The target is the tRNA threonylcarbamoyladenosine biosynthesis protein TsaE from Actinomycetota.

Target sequence: MNMLHTTLTAMSLDDTARIARVIAAELRPRDVLLLTGDLGAGKTTFTKALCTALGVTDAVTSPTFTLVHEYVGGRLTVVHSDLYRLERTGELDDLGLDDARRRGAVLVVEWGDLVLDAFDDALVIAFAHAGGDTRSITVSWRGSGWEARFVRLSDRLQAGDGS

Starting antibody Fv, with VH and VL each numbered sequentially: VH: QVQLVQSGAEVKKPGASVKVSCKASGYTFTYYYINWMRQAPGQGLEWMGWIFPLNGLTKYADKFQGRVTFTLDTSISTAYMELSRLRSDDTAVYYCARSRPSRPLFRYWGQGTLVTVSS VL: DVVMTQSPLSLPVTLGQPASISCRSSQSVLYKDDMISLHWYLQKPGQSPQLLIYKASNRASGVPDRFSGSGSGTDFTLKISRVEAEDVGVYYCMQGLQTPYTFGQGTKLEIK

A model of the two together, with the target as the first chain:
């Protein structure tokens, strides 16, 4: 069976922000977003826009050196992790992501290709360069927690978020 | 264990097309890019592009744009590279290699497929 | 395109002696001032390339500690502290910062 997915073209930062707002509206406590794809293709930009859409007022920066940031004050607590430097999957357990998720946080994991099979429910968001300033953003899912929600999410993503 | 096994050597005439396969095993096929490189006899390595099995998205090096096509059969974890309008200077060993979507680092390579274009 | 230039292209070395290979990129391969997308591969005779050093200075699994990488920005060096017979082959640097990903011309290491 082919996995359901939606591929979008983002021509600008505003397009990426629109996609993030649509996704933010569908998020629930304990959701996991695994961000993957090309270097510099928009993962952190998307995370900033997602946090803004959730009402987070803290500065959102890449946690590459610090590995994990936690943002409170929005509709949902966001735990933002960057796995670029992860060499072995055993290091994942030391980051405390499972504990944060159990506390109700939404996990946003940049470079999440190392952990695609570590979470049984997740959105997988792949970012790719598509010529010039254009990005290709593909949203897909794993696990039963997204089965029904993804159809609605996909419809909203393709419809341009209620314009 | 991760393995990439390529199809066998081919001999083609100028103007023909060739399609090389790369069958993957030992990992979740849809989570990693398949990259294609080539190496002409006695020459260096040249990146041709990648395909992402999760979504079918491709990137081609400009030099090959319009002549190369990457395709997939995800049911058998296989990627294909087709090069058309072959010229004698397309004679090369063609390699597939896996990378993470966010890290163009080629740890696992296929064994290579020699394509000979006889003039 | 980022041009990768290796020096020397031919490197005859006496067994047990050190070897040094230079790689220069036409523009920086440093992402966010701390992530270097410069990698080294060894292609032994008759084999596919194998990853040797990644991110300029990190040895891949199974690579002996006589191999080391260094450099930053646009200038990179691969060193072998004591060349052994199994080190014969062609060494390539590669940048992975932006497409098209590009390789140096290769440095053929031979035992003289």
């Amino acid at each position: 069976m082919n996995m359901l997915h939606t591929t979008l073209t983002a021509m600008s930062l505003d397009d990426t922000a629109r996609i993030a707002r649509v996704i933010a509206a569908e998020l629930r406590p304990r959701d996991v977003l695994l961000l993957t794809g090309d270097l510099g293709a928009g993962k952190t930009t998307f995370t900033k826009a997602l946090c803004t859409a959730l009402g987070v007022t803290d500065a959102v920066t890449s946690p590459t050196f610090t590995l994990v940031h936690e943002y409170v004050g929005g509709r949902l607590t966001v735990v933002h992790s960057d796995l670029y430097r992860l060499e072995r999957t055993g290091e994942l357990d030391d980051l405390g992501l499972d504990d944060a998720r159990r506390r109700g946080a939404v996990l946003v994991v940049e470079w999440g290709d190392l952990v695609l099979d570590a979470f049984d429910d997740a959105l997988v968001i792949a970012f790719a360069h598509a010529g010039g300033d254009t990005r290709s953003i593909t949203v897909s899912w794993r696990g039963s927690g997204w089965e029904a929600r993804f159809v609605r999410l996909s419809d909203r993503l393709q419809a341009g978020d209620g314009s | 264990q991760v393995q990439l096994v390529q199809s066998g050597a081919e001999v083609k005439k100028p103007g023909a097309s060739v399609k090389v396969s790369c069958k993957a095993s030992g990992y979740t096929f849809t989570y990693y890019y398949i990259n294609w490189m080539r190496q002409a006899p006695g020459q260096g390595l040249e990146w041709m592009g990648w395909i992402f099995p999760l979504n079918g998205l491709t990137k081609y090096a400009d030099k090959f744009q319009g002549r190369v096509t990457f395709t997939l059969d995800t049911s058998i974890s296989t990627a294909y590279m087709e090069l058309s309008r072959l010229r004698s200077d397309d004679t090369a060993v063609y390699y597939c290699a896996r990378s993470r979507p966010s890290r163009p680092l080629f740890r696992y390579w296929g064994q290579g497929t020699l394509v000979t274009v006889s003039s | 395109d980022v041009v990768m230039t290796q020096s020397p292209l031919s490197l005859p070395v006496t067994l047990g002696q050190p070897a040094s290979i230079s790689c220069r990129s036409s523009q920086s391969v440093l992402y966010k001032d701390d992530m270097i997308s410069l990698h080294w591969y060894l292609q032994k005779p008759g084999q596919s390339p194998q990853l040797l050093i990644y991110k300029a200075s990190n040895r891949a699994s199974g690579v002996p500690d006589r191999f080391s990488g260094s450099g930053s920005g646009t200038d990179f060096t691969l060193k072998i502290s004591r060349v052994e017979a199994e080190d014969v082959g062609v060494y390539y640097c590669m940048q992975g910062l932006q497409t098209p990903y590009t390789f140096g011309q290769g440095t053929k290491l031979e035992i003289k």

All structures here, and all verdicts on whether binding rises, falls or holds, are computed rather than measured.

Problem: The starting design has no reliable placement on the target, so its contacts are unknown. Should we expect VH R100N and P104M, both in CDR-H3, to boost binding?

Solution: Yes, a large boost is predicted, and this variant becomes the current lead. VH N100 grazes target D113, while VH M104 makes no lasting contact. Removing a bulky arginine or a rigid proline may let the loop settle, but neither change can be credited alone.

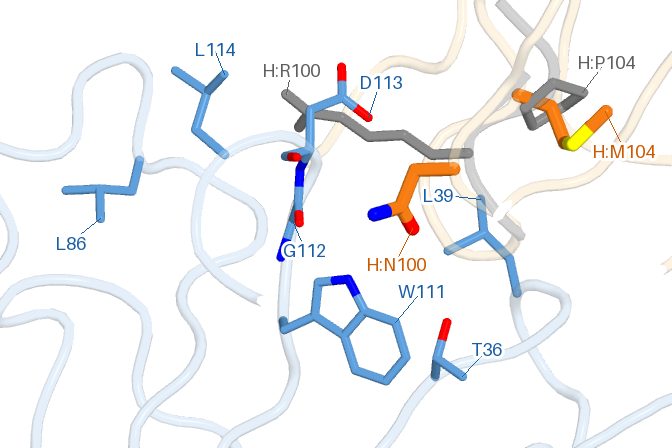
VH R100N and P104M near target W111 and D113, with old side chains gray, new ones orange and target residues blue. Each close-up shows one of several predicted models, with close polar atoms joined by dashes; the discussion ignores those that don't recur across predictions.

Problem: VH N100 grazes target D113, and VH S102 hydrogen-bonds to the backbone of target G37. Would you expect VH N100L with S102D to help the antibody engage?

Solution: No, they should greatly hinder engagement, and both are dropped. No convincing complex emerges. Losing a small polar side chain at either position could be responsible.

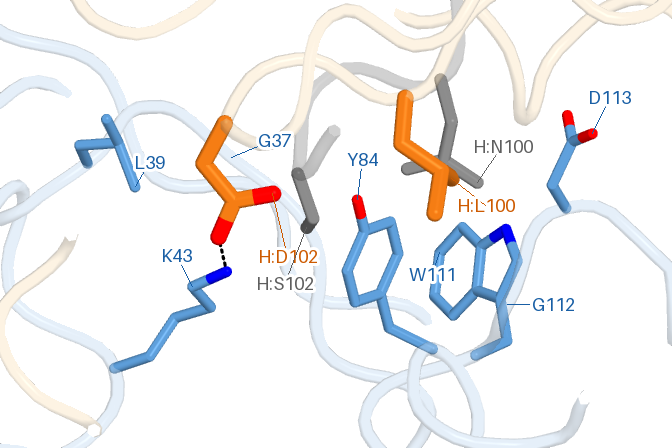
VH N100L and S102D near target G37, K43 and D113.

Problem: VH L105, in CDR-H3, has no stable target contact. Judge the VH L105Y variant: does predicted binding drop?

Solution: No, it climbs, and the change is kept. The tyrosine only brushes target Y84 and D113, so the benefit may be indirect. VH R98 and R103 gain salt bridges to target D113 and D82 respectively, and VH N100 hydrogen-bonds to the backbone of target W111. These apparently outweigh the lost contacts of VL M35 with target Y84 and VL K55 with target E87.

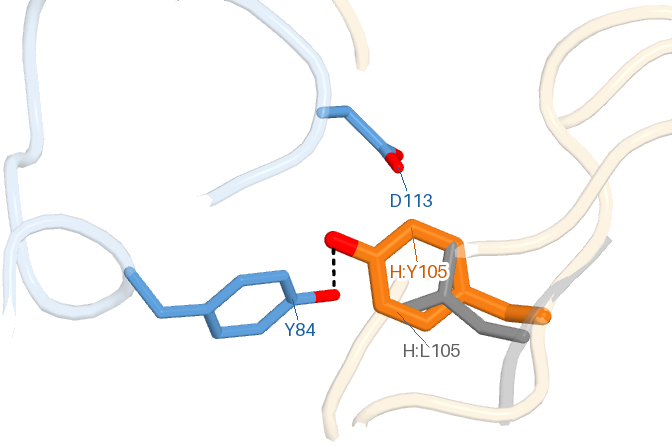
VH L105Y beside target Y84 and D113.

Problem: VH Y31, in CDR-H1, rests against target L116, V124 and R142. VH N55, in CDR-H2, touches and hydrogen-bonds to target T138. What do VH Y31F and N55P do to binding?

Solution: They weaken predicted binding sharply and are discarded. The antibody no longer has a dependable position. Proline cannot reproduce the amide's hydrogen bond and may distort the loop, though the missing tyrosine hydroxyl could also matter.

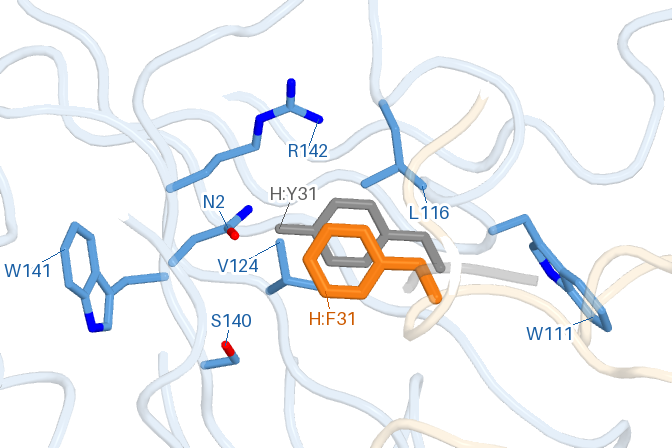
VH Y31F near target L116, V124 and R142.

Problem: VH S102 bonds to the backbone of target G37, while VH R103 pairs with target D82 and lies against Y84. Is VH S102D with R103I neutral for binding?

Solution: No, the pair is predicted to be very detrimental, and the current lead stands. No trustworthy placement remains. Adding an acid while removing a positive charge probably suits this acidic part of the target poorly.

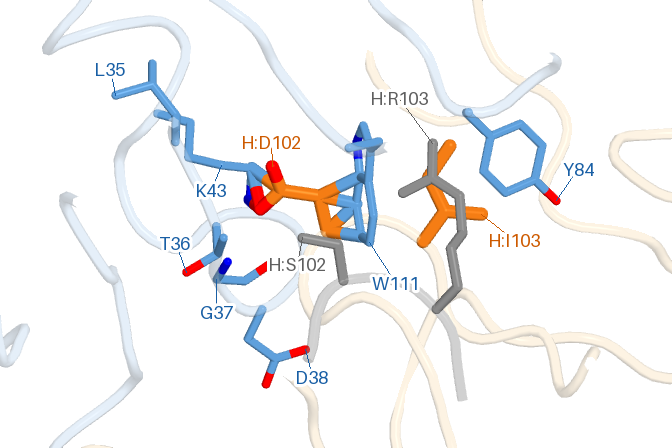
VH S102D and R103I near target G37, K43 and Y84.

Problem: Neither VH T30 in CDR-H1 nor VL S37 in CDR-L1 touches the target consistently. Should we expect VH T30F with VL S37M to boost binding?

Solution: Yes, a boost is predicted, and both join the current lead. VH F30 meets target M3, and VL M37 meets target L39. Larger nonpolar side chains seem to reach hydrophobic surface that the short polar ones miss, although this step cannot separate their contributions.

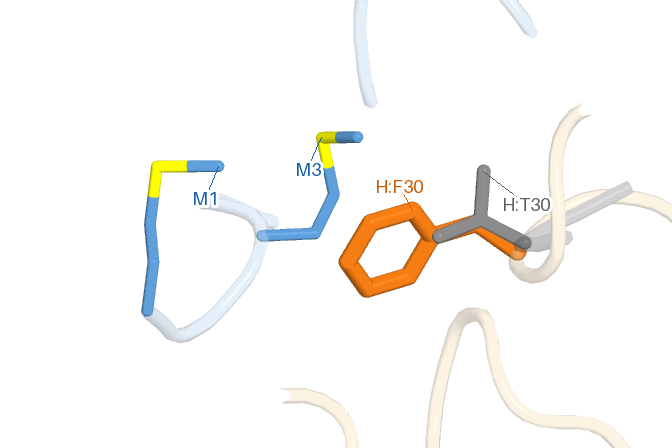
VH T30F beside target M1 and M3.

Problem: VH Y105 lightly touches target Y84 and D113. Would you expect VH Y105L, restoring leucine, to help engagement?

Solution: Yes, it is predicted to help, and leucine is carried forward. It brushes the same residues, while VH Y31 gains contact with target W111 and VH Y32 loses target L116. The contacts do not explain why the earlier preference reverses; the intervening changes may matter.

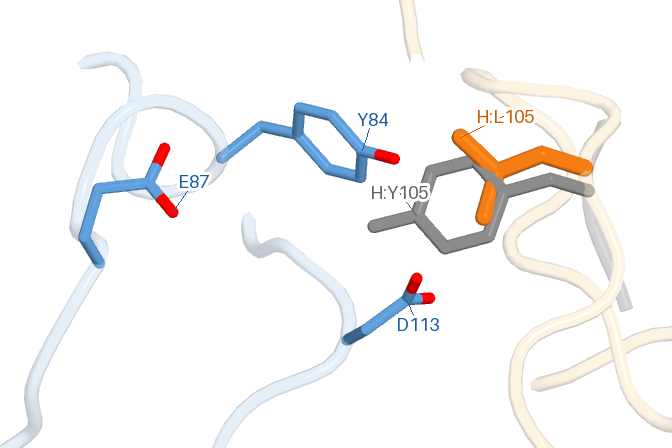
VH Y105L near target Y84, E87 and D113.

Problem: VH F30 leans on target M3, and VH R103 engages target D82 and Y84. Judge the variant with VH F30N and R103I: does binding drop?

Solution: Yes, predicted binding drops, so neither is kept. The antibody shifts, with VH N30 still against target M3 and VH I103 against target W111. The lost salt bridge is a plausible cause, but the smaller residue at VH 30 may contribute.

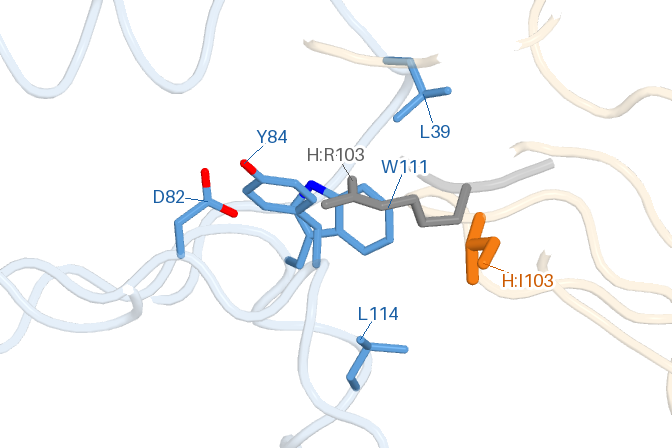
VH R103I near target D82, Y84 and W111.

Problem: In the current lead, VH R103 still holds target D82 and Y84. What does VH R103T alone do to binding?

Solution: It weakens modelled binding, and arginine stays. Threonine touches target W111, which VH Y31 and Y32 both lose. This step isolates the position and suggests that a short, neutral side chain cannot replace arginine's reach and charge.

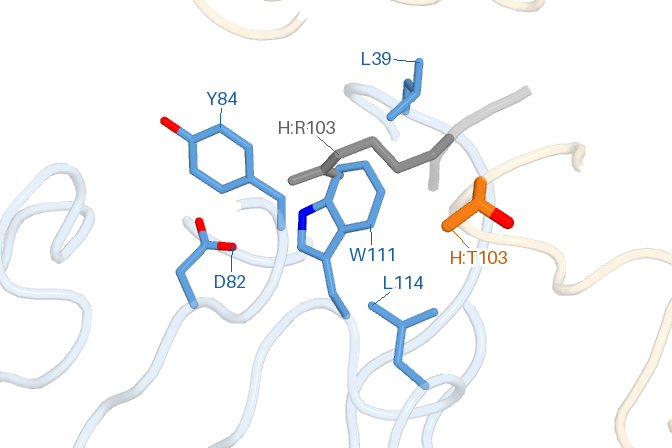
VH R103T near target D82, Y84 and W111.

Problem: VH Y31 now nestles among target M3, W111, V124 and R142. Is VH Y31R a neutral change for binding?

Solution: No, it is computed to be highly detrimental and is rejected. The complex cannot be placed with confidence. Arginine likely fits badly because it brings positive charge into a largely hydrophobic patch beside target R142.

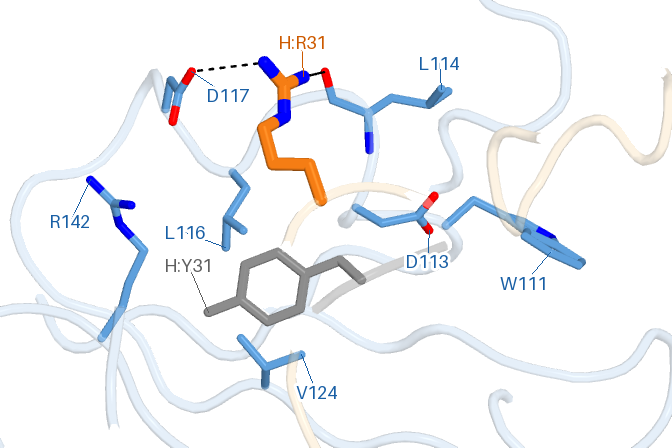
VH Y31R near target W111, V124 and R142.

Problem: VH N100 hydrogen-bonds to the backbone of target W111 and G112, and VH R103 contacts target D82 and Y84. Should we expect VH N100L with R103E to boost binding?

Solution: No, expect a decline, leaving the current lead in place. VH L100 sits against target D113 and L114, while VH E103 skims target W111 and L114. Leucine's side chain cannot hydrogen-bond, and glutamate cannot form a salt bridge with aspartate, so either loss may count.

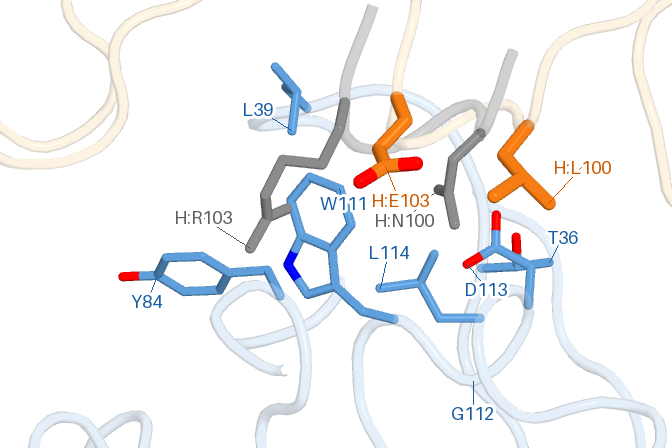
VH N100L and R103E near target W111, D113 and L114.

Problem: VL Y54, a framework residue, hydrogen-bonds to target E87. Would you expect VL Y54F to help engagement?

Solution: No, it is expected to hinder engagement, and tyrosine stays. The ring still touches target E87, but the hydrogen bond is gone, which points to the hydroxyl as the useful part. VH Y31 and Y32 also lose target W111.

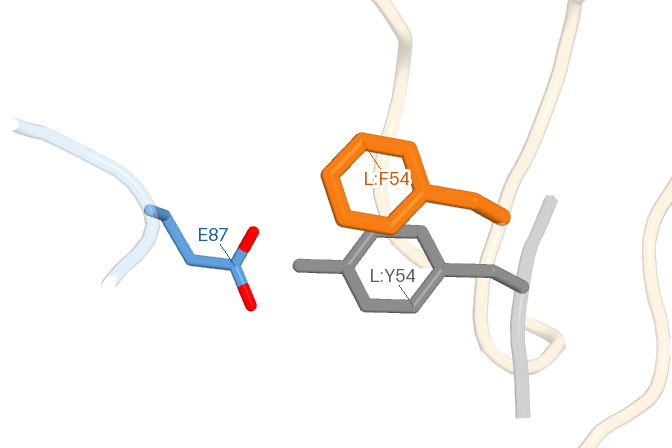
VL Y54F beside target E87.

Problem: VH Y32, in CDR-H1, lies against target W111 and bonds to the backbone of G112. VH Y108, in CDR-H3, has no persistent contact. Judge VH Y32H with Y108Q: does binding drop?

Solution: Yes, predicted binding drops steeply, and both are set aside. Neither new residue holds the target, the antibody moves, and VH R98 loses its bonds to target D113. Histidine may be too small to replace tyrosine, or VH Y108 may support the loop indirectly.

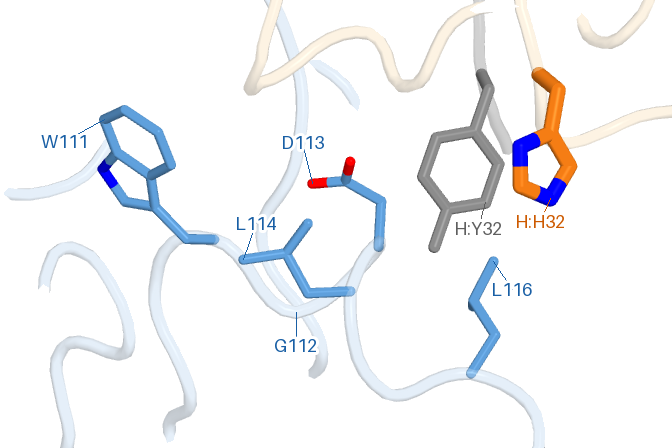
VH Y32H near target W111, G112 and D113.

Problem: VH F52, in CDR-H2, covers target A126. What does VH F52R do to binding?

Solution: It greatly weakens predicted binding, so phenylalanine remains. No credible bound arrangement is found. Alanine's small nonpolar surface presumably suits a ring and offers nothing to offset burying a charge.

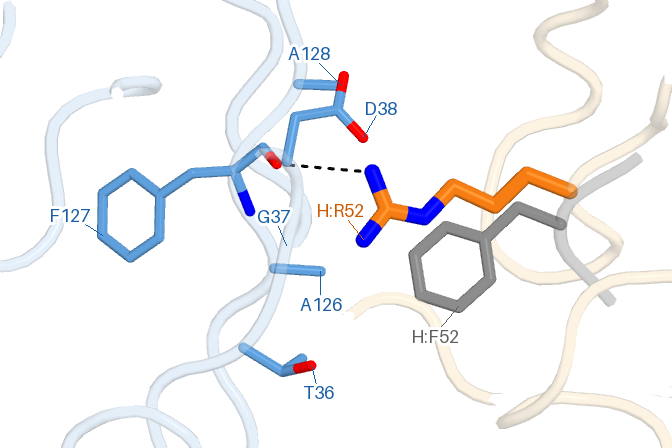
VH F52R near target D38, A126 and A128.

Problem: VH S102 hydrogen-bonds to the backbone of target G37. Is VH S102E neutral as far as binding goes?

Solution: No, it is predicted to be strongly detrimental, and serine is retained. Glutamate keeps that bond and adds a hydrogen bond to target T36 and a salt bridge to K43. Yet it also approaches the like charge of target D113, and the antibody shifts, taking VH Y31 and Y32 off target W111. Repulsion and displacement probably cost more than the new contacts return.

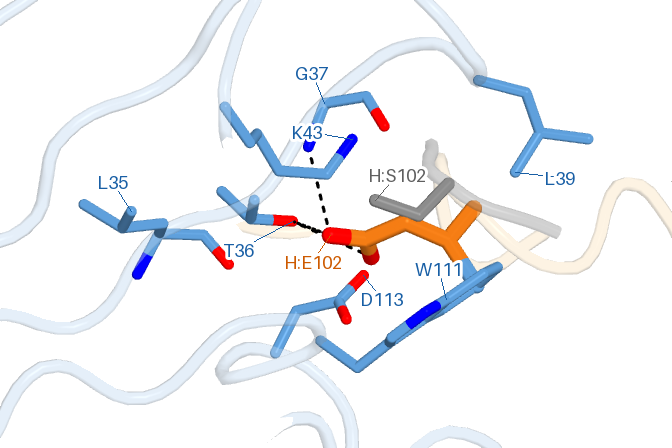
VH S102E near target T36, G37, K43 and D113.

Problem: VH F52 contacts target A126, and VL M37 contacts target L39. Should we expect VH F52N with VL M37F to boost binding?

Solution: No, expect a large decline; neither is adopted. VH N52 finds no steady partner, while VL F37 reaches target L39 and W111 in a shifted complex where VH Y31 and Y32 lose W111. Either the missing ring or the added bulk could be at fault.

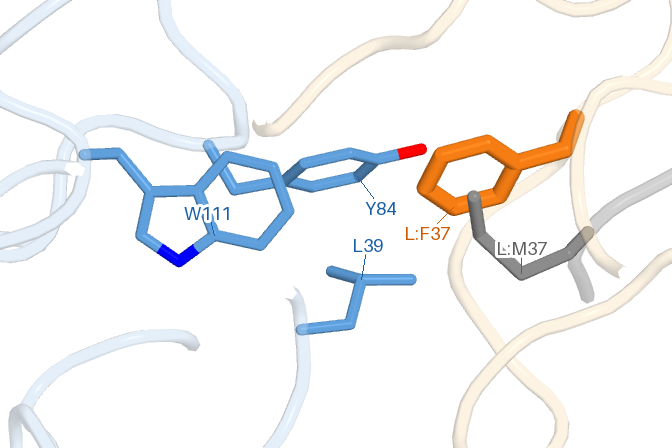
VL M37F near target L39, Y84 and W111.

The best design overall carries VH T30F, R100N and P104M with VL S37M. It has a confidently modelled interface and is predicted to bind far better than the start.

Final sequence: VH: QVQLVQSGAEVKKPGASVKVSCKASGYTFFYYYINWMRQAPGQGLEWMGWIFPLNGLTKYADKFQGRVTFTLDTSISTAYMELSRLRSDDTAVYYCARSNPSRMLFRYWGQGTLVTVSS VL: DVVMTQSPLSLPVTLGQPASISCRSSQSVLYKDDMIMLHWYLQKPGQSPQLLIYKASNRASGVPDRFSGSGSGTDFTLKISRVEAEDVGVYYCMQGLQTPYTFGQGTKLEIK

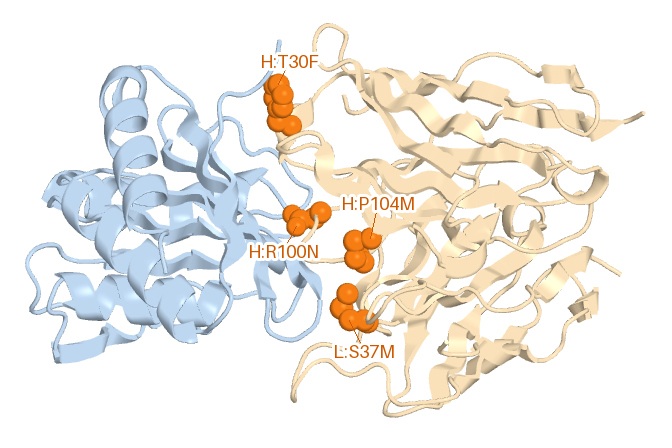
The final complex, with the target pale blue, the antibody pale orange and side chains that differ from the start as orange spheres.

What, then, does TsaE want from a binder? The predictions favor aromatic rings at VH 31 and 32 around target W111, and at VH 52 over target A126. They also favor, as a pair, phenylalanine at VH 30 and methionine at VL 37, reaching target M3 and L39.

In CDR-H3, they favor small polar residues, VH N100 and S102, that bond to the target's backbone, and arginines facing its acids: VH R103 at target D82, with the unvaried VH R98 and R107 at target D113. VL Y54 is best left with its hydroxyl for target E87, and VH N55 supplies a hydrogen bond to target T138.

The predictions argue against arginine at VH 31 or 52, an acid at VH 102, and losing the positive charge at VH 103. They also disfavor extra contacts that come at the price of moving the CDR-H1 tyrosines off target W111.